# Designing a minibinder for an HPt domain

The target is an HPt domain-containing protein from Thermodesulfobacteriota, and the starting design is a 66-residue binder with three helices.

Target sequence: MVKWQREKLLQELEPEELNELLEIFYLSSKQLTEEIEKALSSGEIDTVREKAHSLKGACATIFLEEAHVLAFNLEKAVSLAEAQNLFKKLKKELKAFWQMLEKRSKDNDK

Starting binder: SLTREDIERAVASLAQPFFATPAFDAFVDEYAEDPDSDENRELARANVRSLLTMVRELRRELARLN

Predicted starting complex, target first:
Amino acid sequence: MVKWQREKLLQELEPEELNELLEIFYLSSKQLTEEIEKALSSGEIDTVREKAHSLKGACATIFLEEAHVLAFNLEKAVSLAEAQNLFKKLKKELKAFWQMLEKRSKDNDK
Amino acid sequence: SLTREDIERAVASLAQPFFATPAFDAFVDEYAEDPDSDENRELARANVRSLLTMVRELRRELARLN
């Protein structure tokens, strides 16, 4: 299960603001993940670092701790092999979180 | 005429550089070390609300094109 410290953010935001932030995170993290995957397949390590930096900030903003740590380490990766391994773990964490957000959206619509 | 996917891509692209700003970079490091700091929480809230304002403005402008 993805560990998410939602409660810290809720103390600072209204429910509508939280929903908007989570939608922005959902859209941006999916786009960033696609761009990182493409950059890794092309060996473009500088692009991987740039996009990992943005993803690190996004994960921190919503307090998604494990994904934040993985994105931080991905930005610091010194080899393509290390970056590929870290990205595999990061993508798994993000996919689990996206599924949770999709379920949350369905429940709110009911 | 813009599709839903066009709008979603625009929102995602707008948010990317925002999450990479030096203000977020410094906040990320300090907040992870001291998440109970009132100053860090206020900064996080302000940064989030700035992002929401930008996204709301973008959505409003894109709606005018449809």

In helix 1 of the binder, Q16 hydrogen-bonds to target Q31, E35 and K51, and F19 lies against target S54, G57, A58 and T61. Helix 2 rests F24 on target T61 and V28 on target A60. Helix 3 sets V48, L51, L52 and V55 against a patch that includes target L13, L21 and I24, while its arginines pair with target E12, E17, E20 and E23.

All structures and outcomes here are computed predictions, and none has been checked by experiment. Each mutant is made from, and compared with, the best design so far, called the template. Substitutions always refer to the binder.

## What does A15I+A20L+F24Y+R41E do?

Predicted binding is weaker. Binder L20 reaches target E50 and H53 as well as S54, and Y24 hydrogen-bonds to target T61, while I15, like the alanine before it, only grazes the target. Reversing the charge at binder position 41 gives up a hydrogen bond to target Q11 and packing on target E12. That loss may outweigh the gains, but no substitution is tested alone.

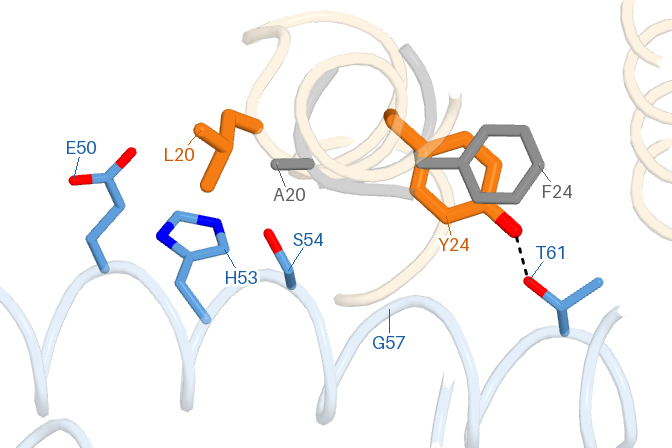
A20L and F24Y near target E50, H53, S54, G57 and T61, with old side chains in gray, new ones in orange and target residues in blue. Dashes in these pictures mark polar contacts in a single prediction; the text follows the consensus of the predictions, so the two can differ.

## How does A15G fare?

It comes out far behind in the prediction, with no reliable bound arrangement. Binder A15 only brushes target I24 and S28, so little direct contact is at stake. Glycine makes helices more flexible, and may unsettle the stretch carrying binder Q16 and F19.

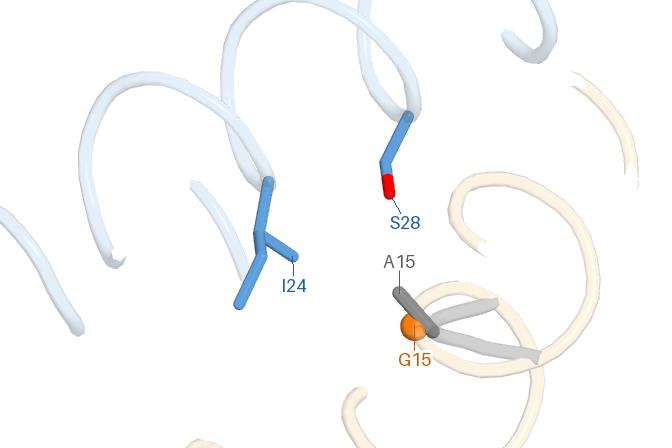
A15G beside target I24 and S28.

## What happens with V11I+S13N+F19M+Y31I?

Predicted affinity is much lower, and the binder cannot be placed with confidence. All four original residues touch the target: V11 at target L27, S13 at target Q31, F19 around target G57, and Y31 at target F63. Replacing the two aromatic rings may remove important packing, though the blame cannot be divided.

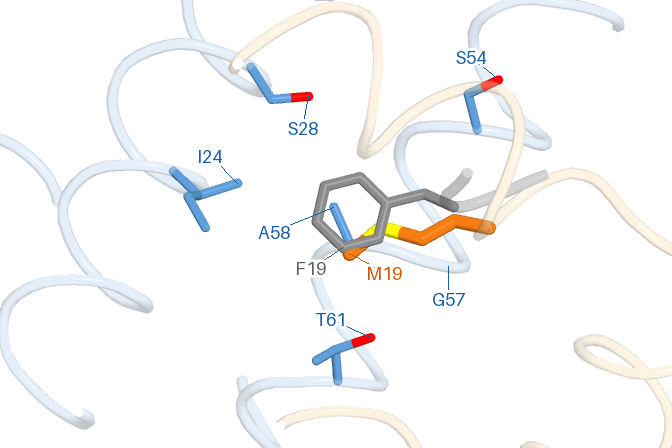
F19M with target I24, S28, S54, G57, A58 and T61.

## What is the effect of A15W?

This mutant underperforms badly in silico and finds no dependable pose. Tryptophan is probably too large for the space by target I24 and S28. Isoleucine here still allowed a bound pose, so there appears to be some room, but not much.

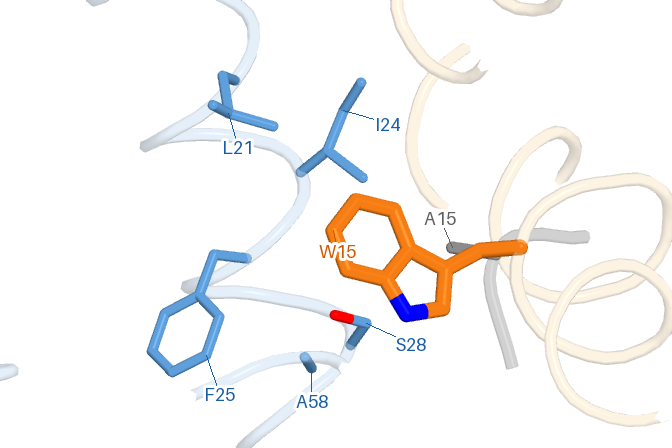
A15W among target L21, I24, F25, S28 and A58.

## What does R56N change?

Predicted binding weakens. Binder R56 forms a salt bridge with target E20, whereas the shorter, neutral asparagine hardly reaches it. This acidic edge of the target seems to reward a long, positively charged side chain.

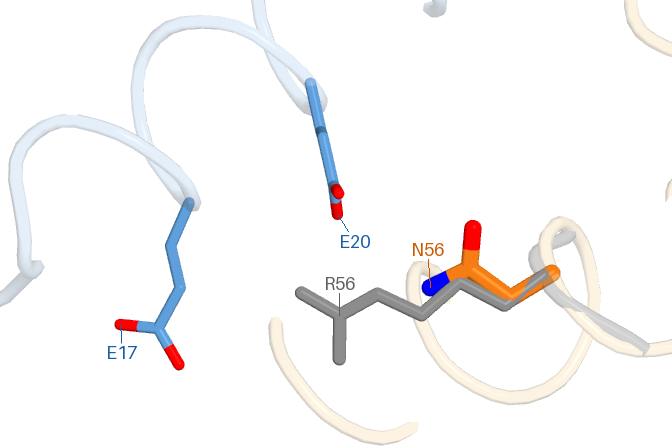
R56N near target E17 and E20.

## How does E8D+S13T+Q16E+P35M compare?

It comes out ahead in the prediction and becomes the template. Binder D8 keeps the packing on target L27, T13 keeps the hydrogen bond to target Q31, and M35 has no consistent partner. Binder E16 trades glutamine's hydrogen bonds for a salt bridge with target K51, despite lying near the acidic target E35 and E50.

The new charge pair is a plausible source of the gain, but it is not isolated. Packing also shifts elsewhere, with binder F27 replacing Y31 against target F63.

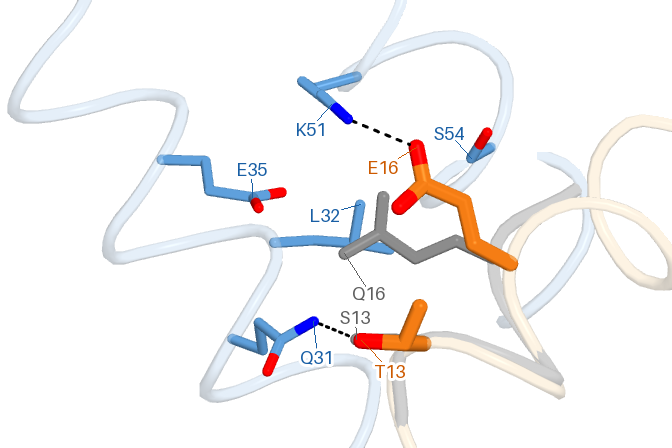
Q16E and S13T with target Q31, L32, E35, K51 and S54.

## What comes of L51F?

Predicted affinity drops sharply. Binder F51 touches target L21 in addition to I24, which the leucine already contacts. Meanwhile binder F19 loses target I24, and binder F27 loses target F63. The rigid ring may crowd the interface, so reaching another residue need not mean fitting better.

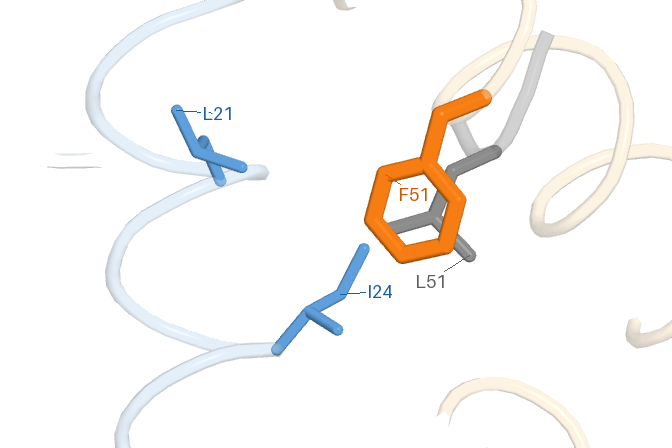
L51F against target L21 and I24.

## What does A32E do?

Predicted binding is about the same, and the template stays. Neither alanine nor glutamate at this helix 2 position keeps in touch with the target, so the added charge has no evident partner.

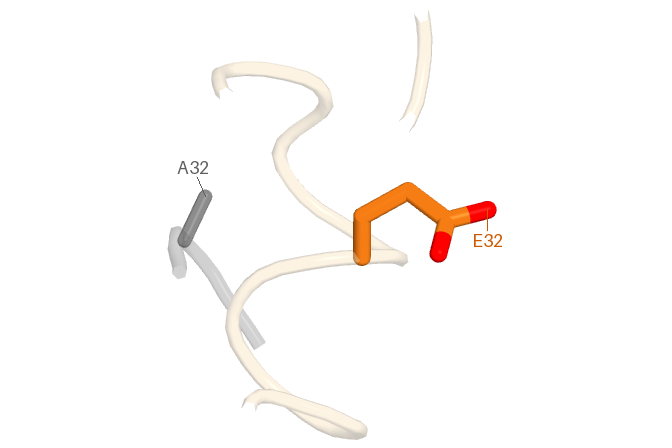
A32E with the two binders superimposed and no target residue close enough to draw.

## How does N40A fare?

It comes out level in the prediction and is not carried forward. Binder position 40, in helix 3, has no lasting target contact before or after, so removing the amide costs no interface bond.

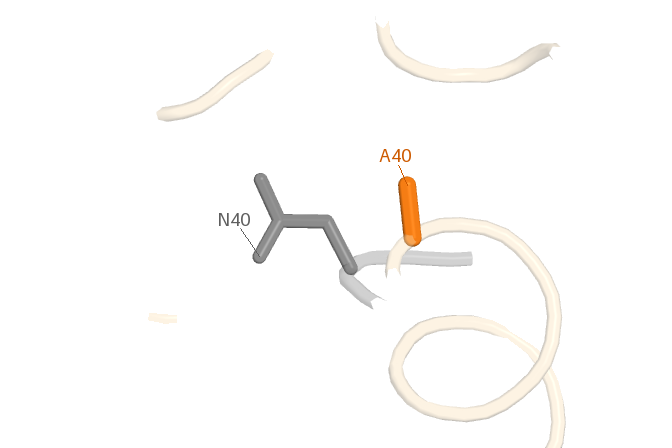
A close-up of N40A, with no target residue near enough to show.

## What happens with D25S?

Predicted affinity is essentially unchanged, so aspartate stays. Binder D25 has a salt bridge with target K56, while serine merely skims target H68. This charge pair apparently contributes little, a reminder that salt bridges differ in value.

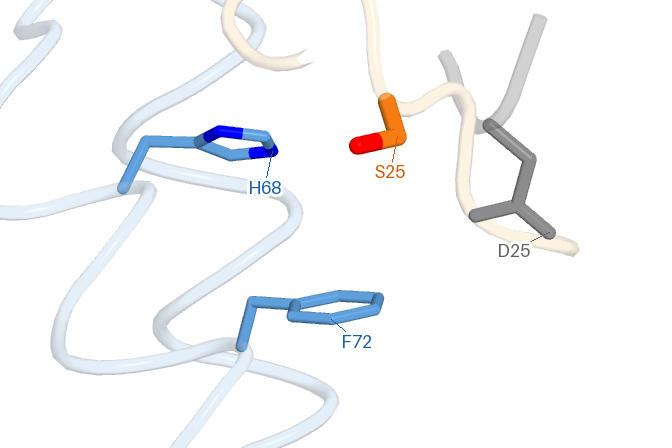
D25S near target H68 and F72, with the two binders superimposed.

## What is the effect of F19E?

Predicted binding is far weaker, with no trustworthy pose. In the template, the binder's F19 ring covers target I24, S28, G57, A58 and T61. These small or nonpolar residues offer no positive charge to compensate a buried carboxylate. This single substitution suggests that the ring is an anchor.

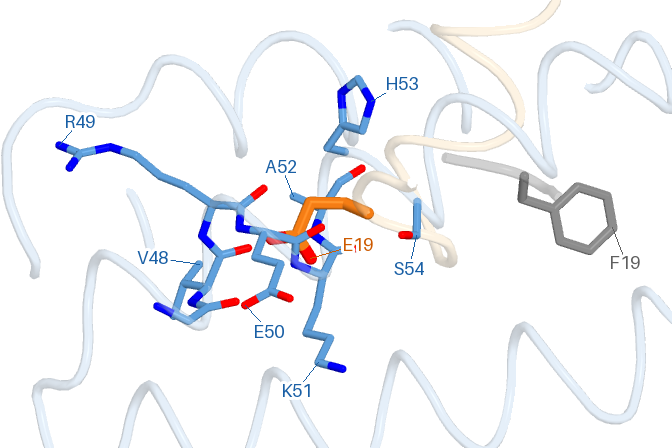
F19E with target T47 through S54, the two binders superimposed.

## How does E16K compare?

The mutant underperforms the template in silico. Binder K16 gains a salt bridge with target E35 and a hydrogen bond to target Q31, but now faces target K51 with a like charge. Binder T13 also loses its hydrogen bond to target Q31. In this pocket of mixed charges, pairing with target K51 appears to be the better option.

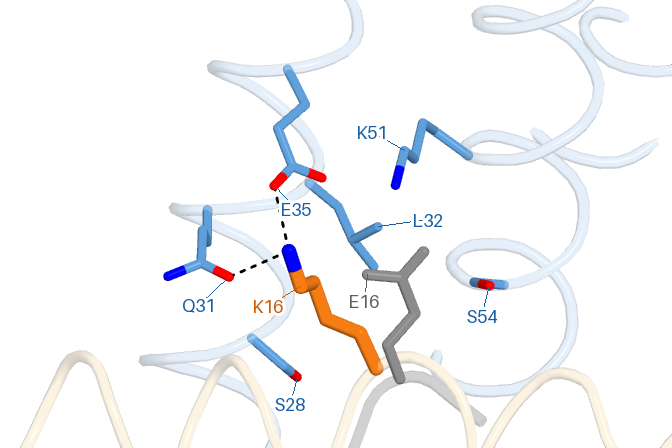
E16K among target S28, Q31, L32, E35, K51 and S54.

## What does V28I change?

The prediction shows no real difference, and valine is retained. Both binder side chains sit against target A60 and H68. The extra carbon seems to be tolerated without finding anything new to cover.

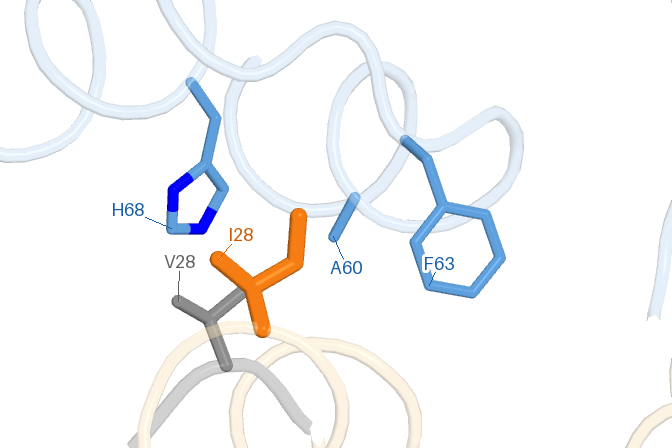
V28I beside target A60, F63 and H68.

## What comes of F24H?

Predicted affinity is higher, and this mutant becomes the template. Binder F24 simply leans on target T61. Histidine packs against both target G57 and T61, and hydrogen-bonds to T61 and to the backbone of G57. A compact ring with polar nitrogens probably suits this spot, where glycine leaves the target backbone accessible.

The earlier tyrosine also bonded to target T61, but lacked the backbone bond and came with other substitutions. With H24 in place, binder F19 loses target I24 and S28, so those particular contacts look dispensable.

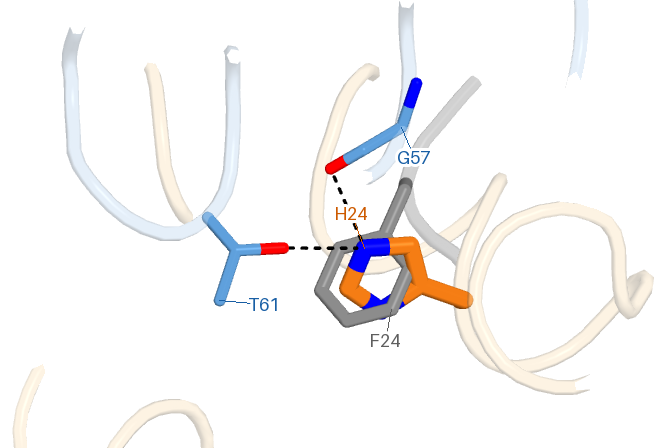
F24H against target G57 and T61.

## What does D8E+R9Q+V11A+F19R do?

It falls far behind in the prediction, and no convincing complex emerges. Binder D8 and V11 normally rest on target L27, and R9 only glances off target Q31. F19R is the likeliest culprit, since it puts a charge where glutamate alone was very damaging, but the other substitutions may contribute.

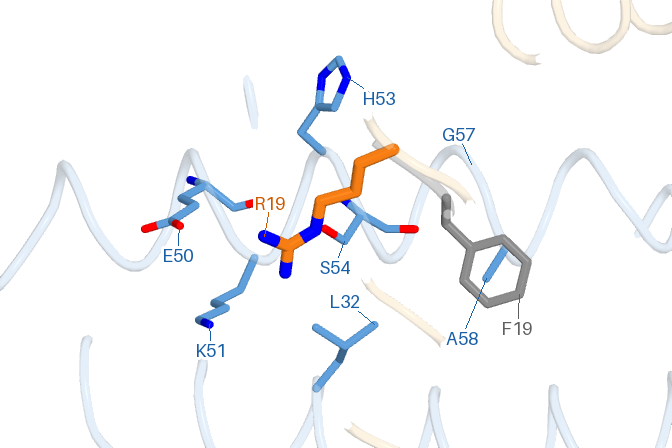
F19R with target L32, E50, K51, H53, S54, G57 and A58, the two binders superimposed.

## How does M54L fare?

Predicted binding is weaker. Neither side chain at this helix 3 position holds a target contact, although the distant binder M35 loses its packing on target F63. A shift within the binder is possible, but the contacts give no clear explanation.

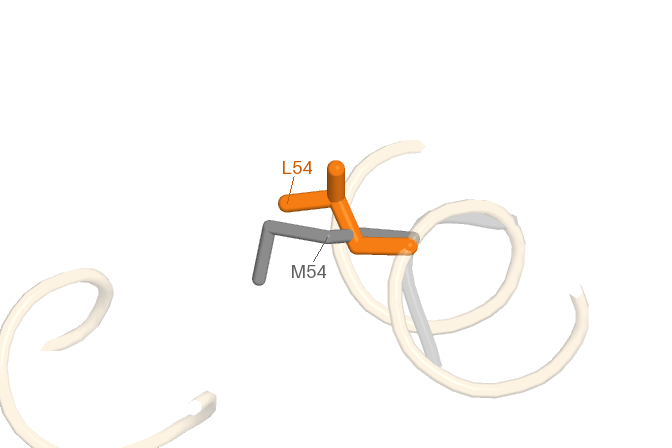
A close-up of M54L, with no target residue within drawing range.

## What happens with D8S+E16T+V28Y+R45I?

Predicted affinity is lower. Binder S8 still touches target L27 and sheds a like-charge encounter with target E23, and Y28 adds contact with target T61. However, binder T16 loses the salt bridge with target K51 and the packing on target L32, while I45 touches target E12 and L13 without arginine's salt bridge to E12. Losing both charge pairs is a likely cause, though their separate costs are unknown.

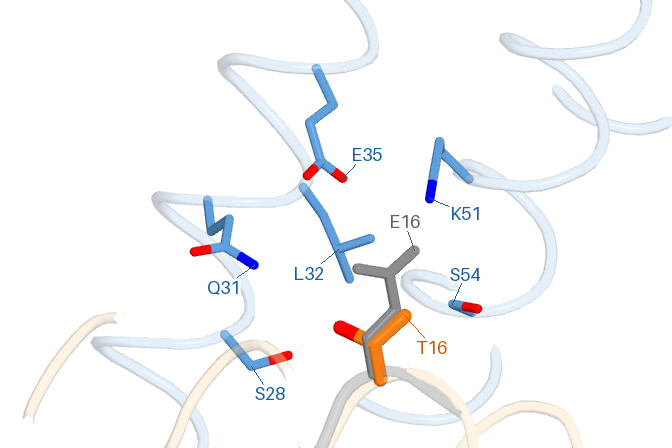
E16T with target S28, Q31, L32, E35, K51 and S54.

## What is the effect of R64A?

This mutant comes out behind in the prediction. Binder position 64, near the end of helix 3, has no steady partner on the target with either residue, so the contacts do not account for the result.

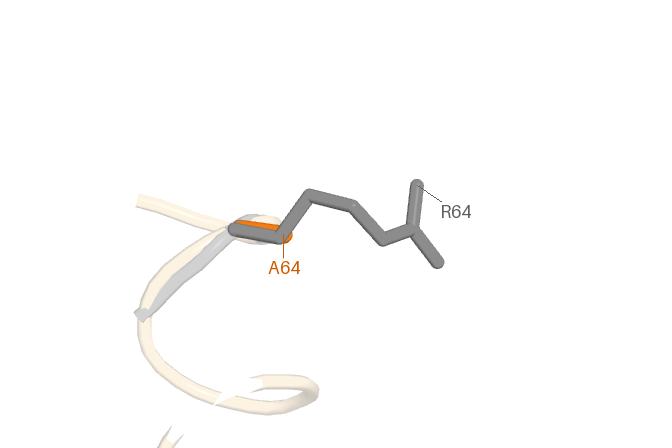
R64A, with no target residue close enough to appear.

## How does D8N+V11Y+R49F+L51Y compare?

It underperforms heavily in silico, leaving the binder's position uncertain. Binder D8 and V11 both meet target L27 in the template. R49F removes the charge that pairs with target E17, and L51Y puts a ring by target I24, where phenylalanine already fared poorly. Crowding and a lost salt bridge may both matter, but the substitutions cannot be judged separately.

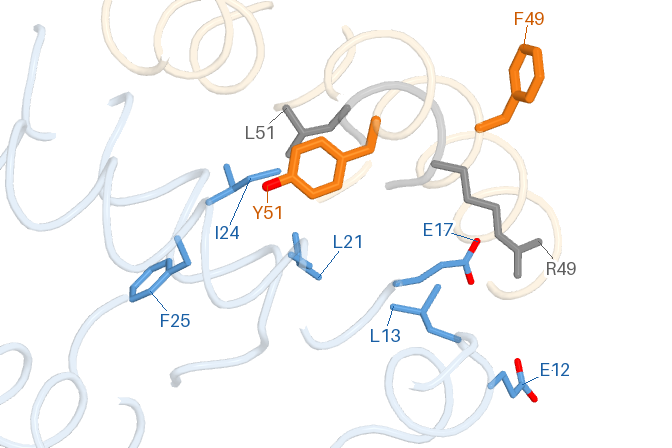
L51Y and R49F with target E12, L13, E17, L21, I24 and F25, the two binders superimposed.

## Which design is best overall?

The best design carries E8D+S13T+Q16E+F24H+P35M. It outperforms the starting binder in silico, and its interface is predicted with confidence.

Final binder: SLTREDIDRAVATLAEPFFATPAHDAFVDEYAEDMDSDENRELARANVRSLLTMVRELRRELARLN

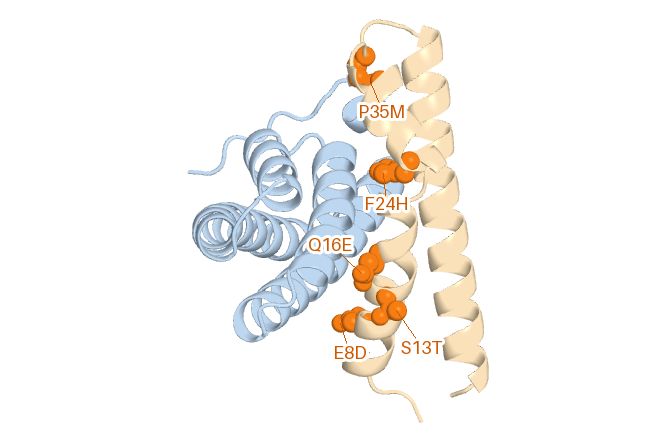
The whole final complex, with the target in pale blue, the binder in pale orange and side chains that differ from the start as orange spheres.

## What does this target want from a binder?

The predictions favor phenylalanine at binder position 19, over target G57, A58 and T61, and histidine at position 24, where it can both pack and hydrogen-bond. At binder position 16 they favor glutamate facing target K51 over lysine, and alanine suits position 15.

Along helix 3, the best design keeps the aliphatic V48, L51, L52 and V55 against the patch around target L21 and I24, bordered by arginines that meet the target's glutamates. Binder R56 has direct support from a single substitution, while the case for R41, R45 and R49 rests on combined mutants. Binder positions 25, 28, 32 and 40 tolerate the substitutions tried, without predicted gain.

The predictions argue against a charge at binder position 19, glycine or tryptophan at 15, an aromatic ring at 51 and loss of the arginine at 56. They also favor keeping binder M54 and R64, although neither steadily touches the target.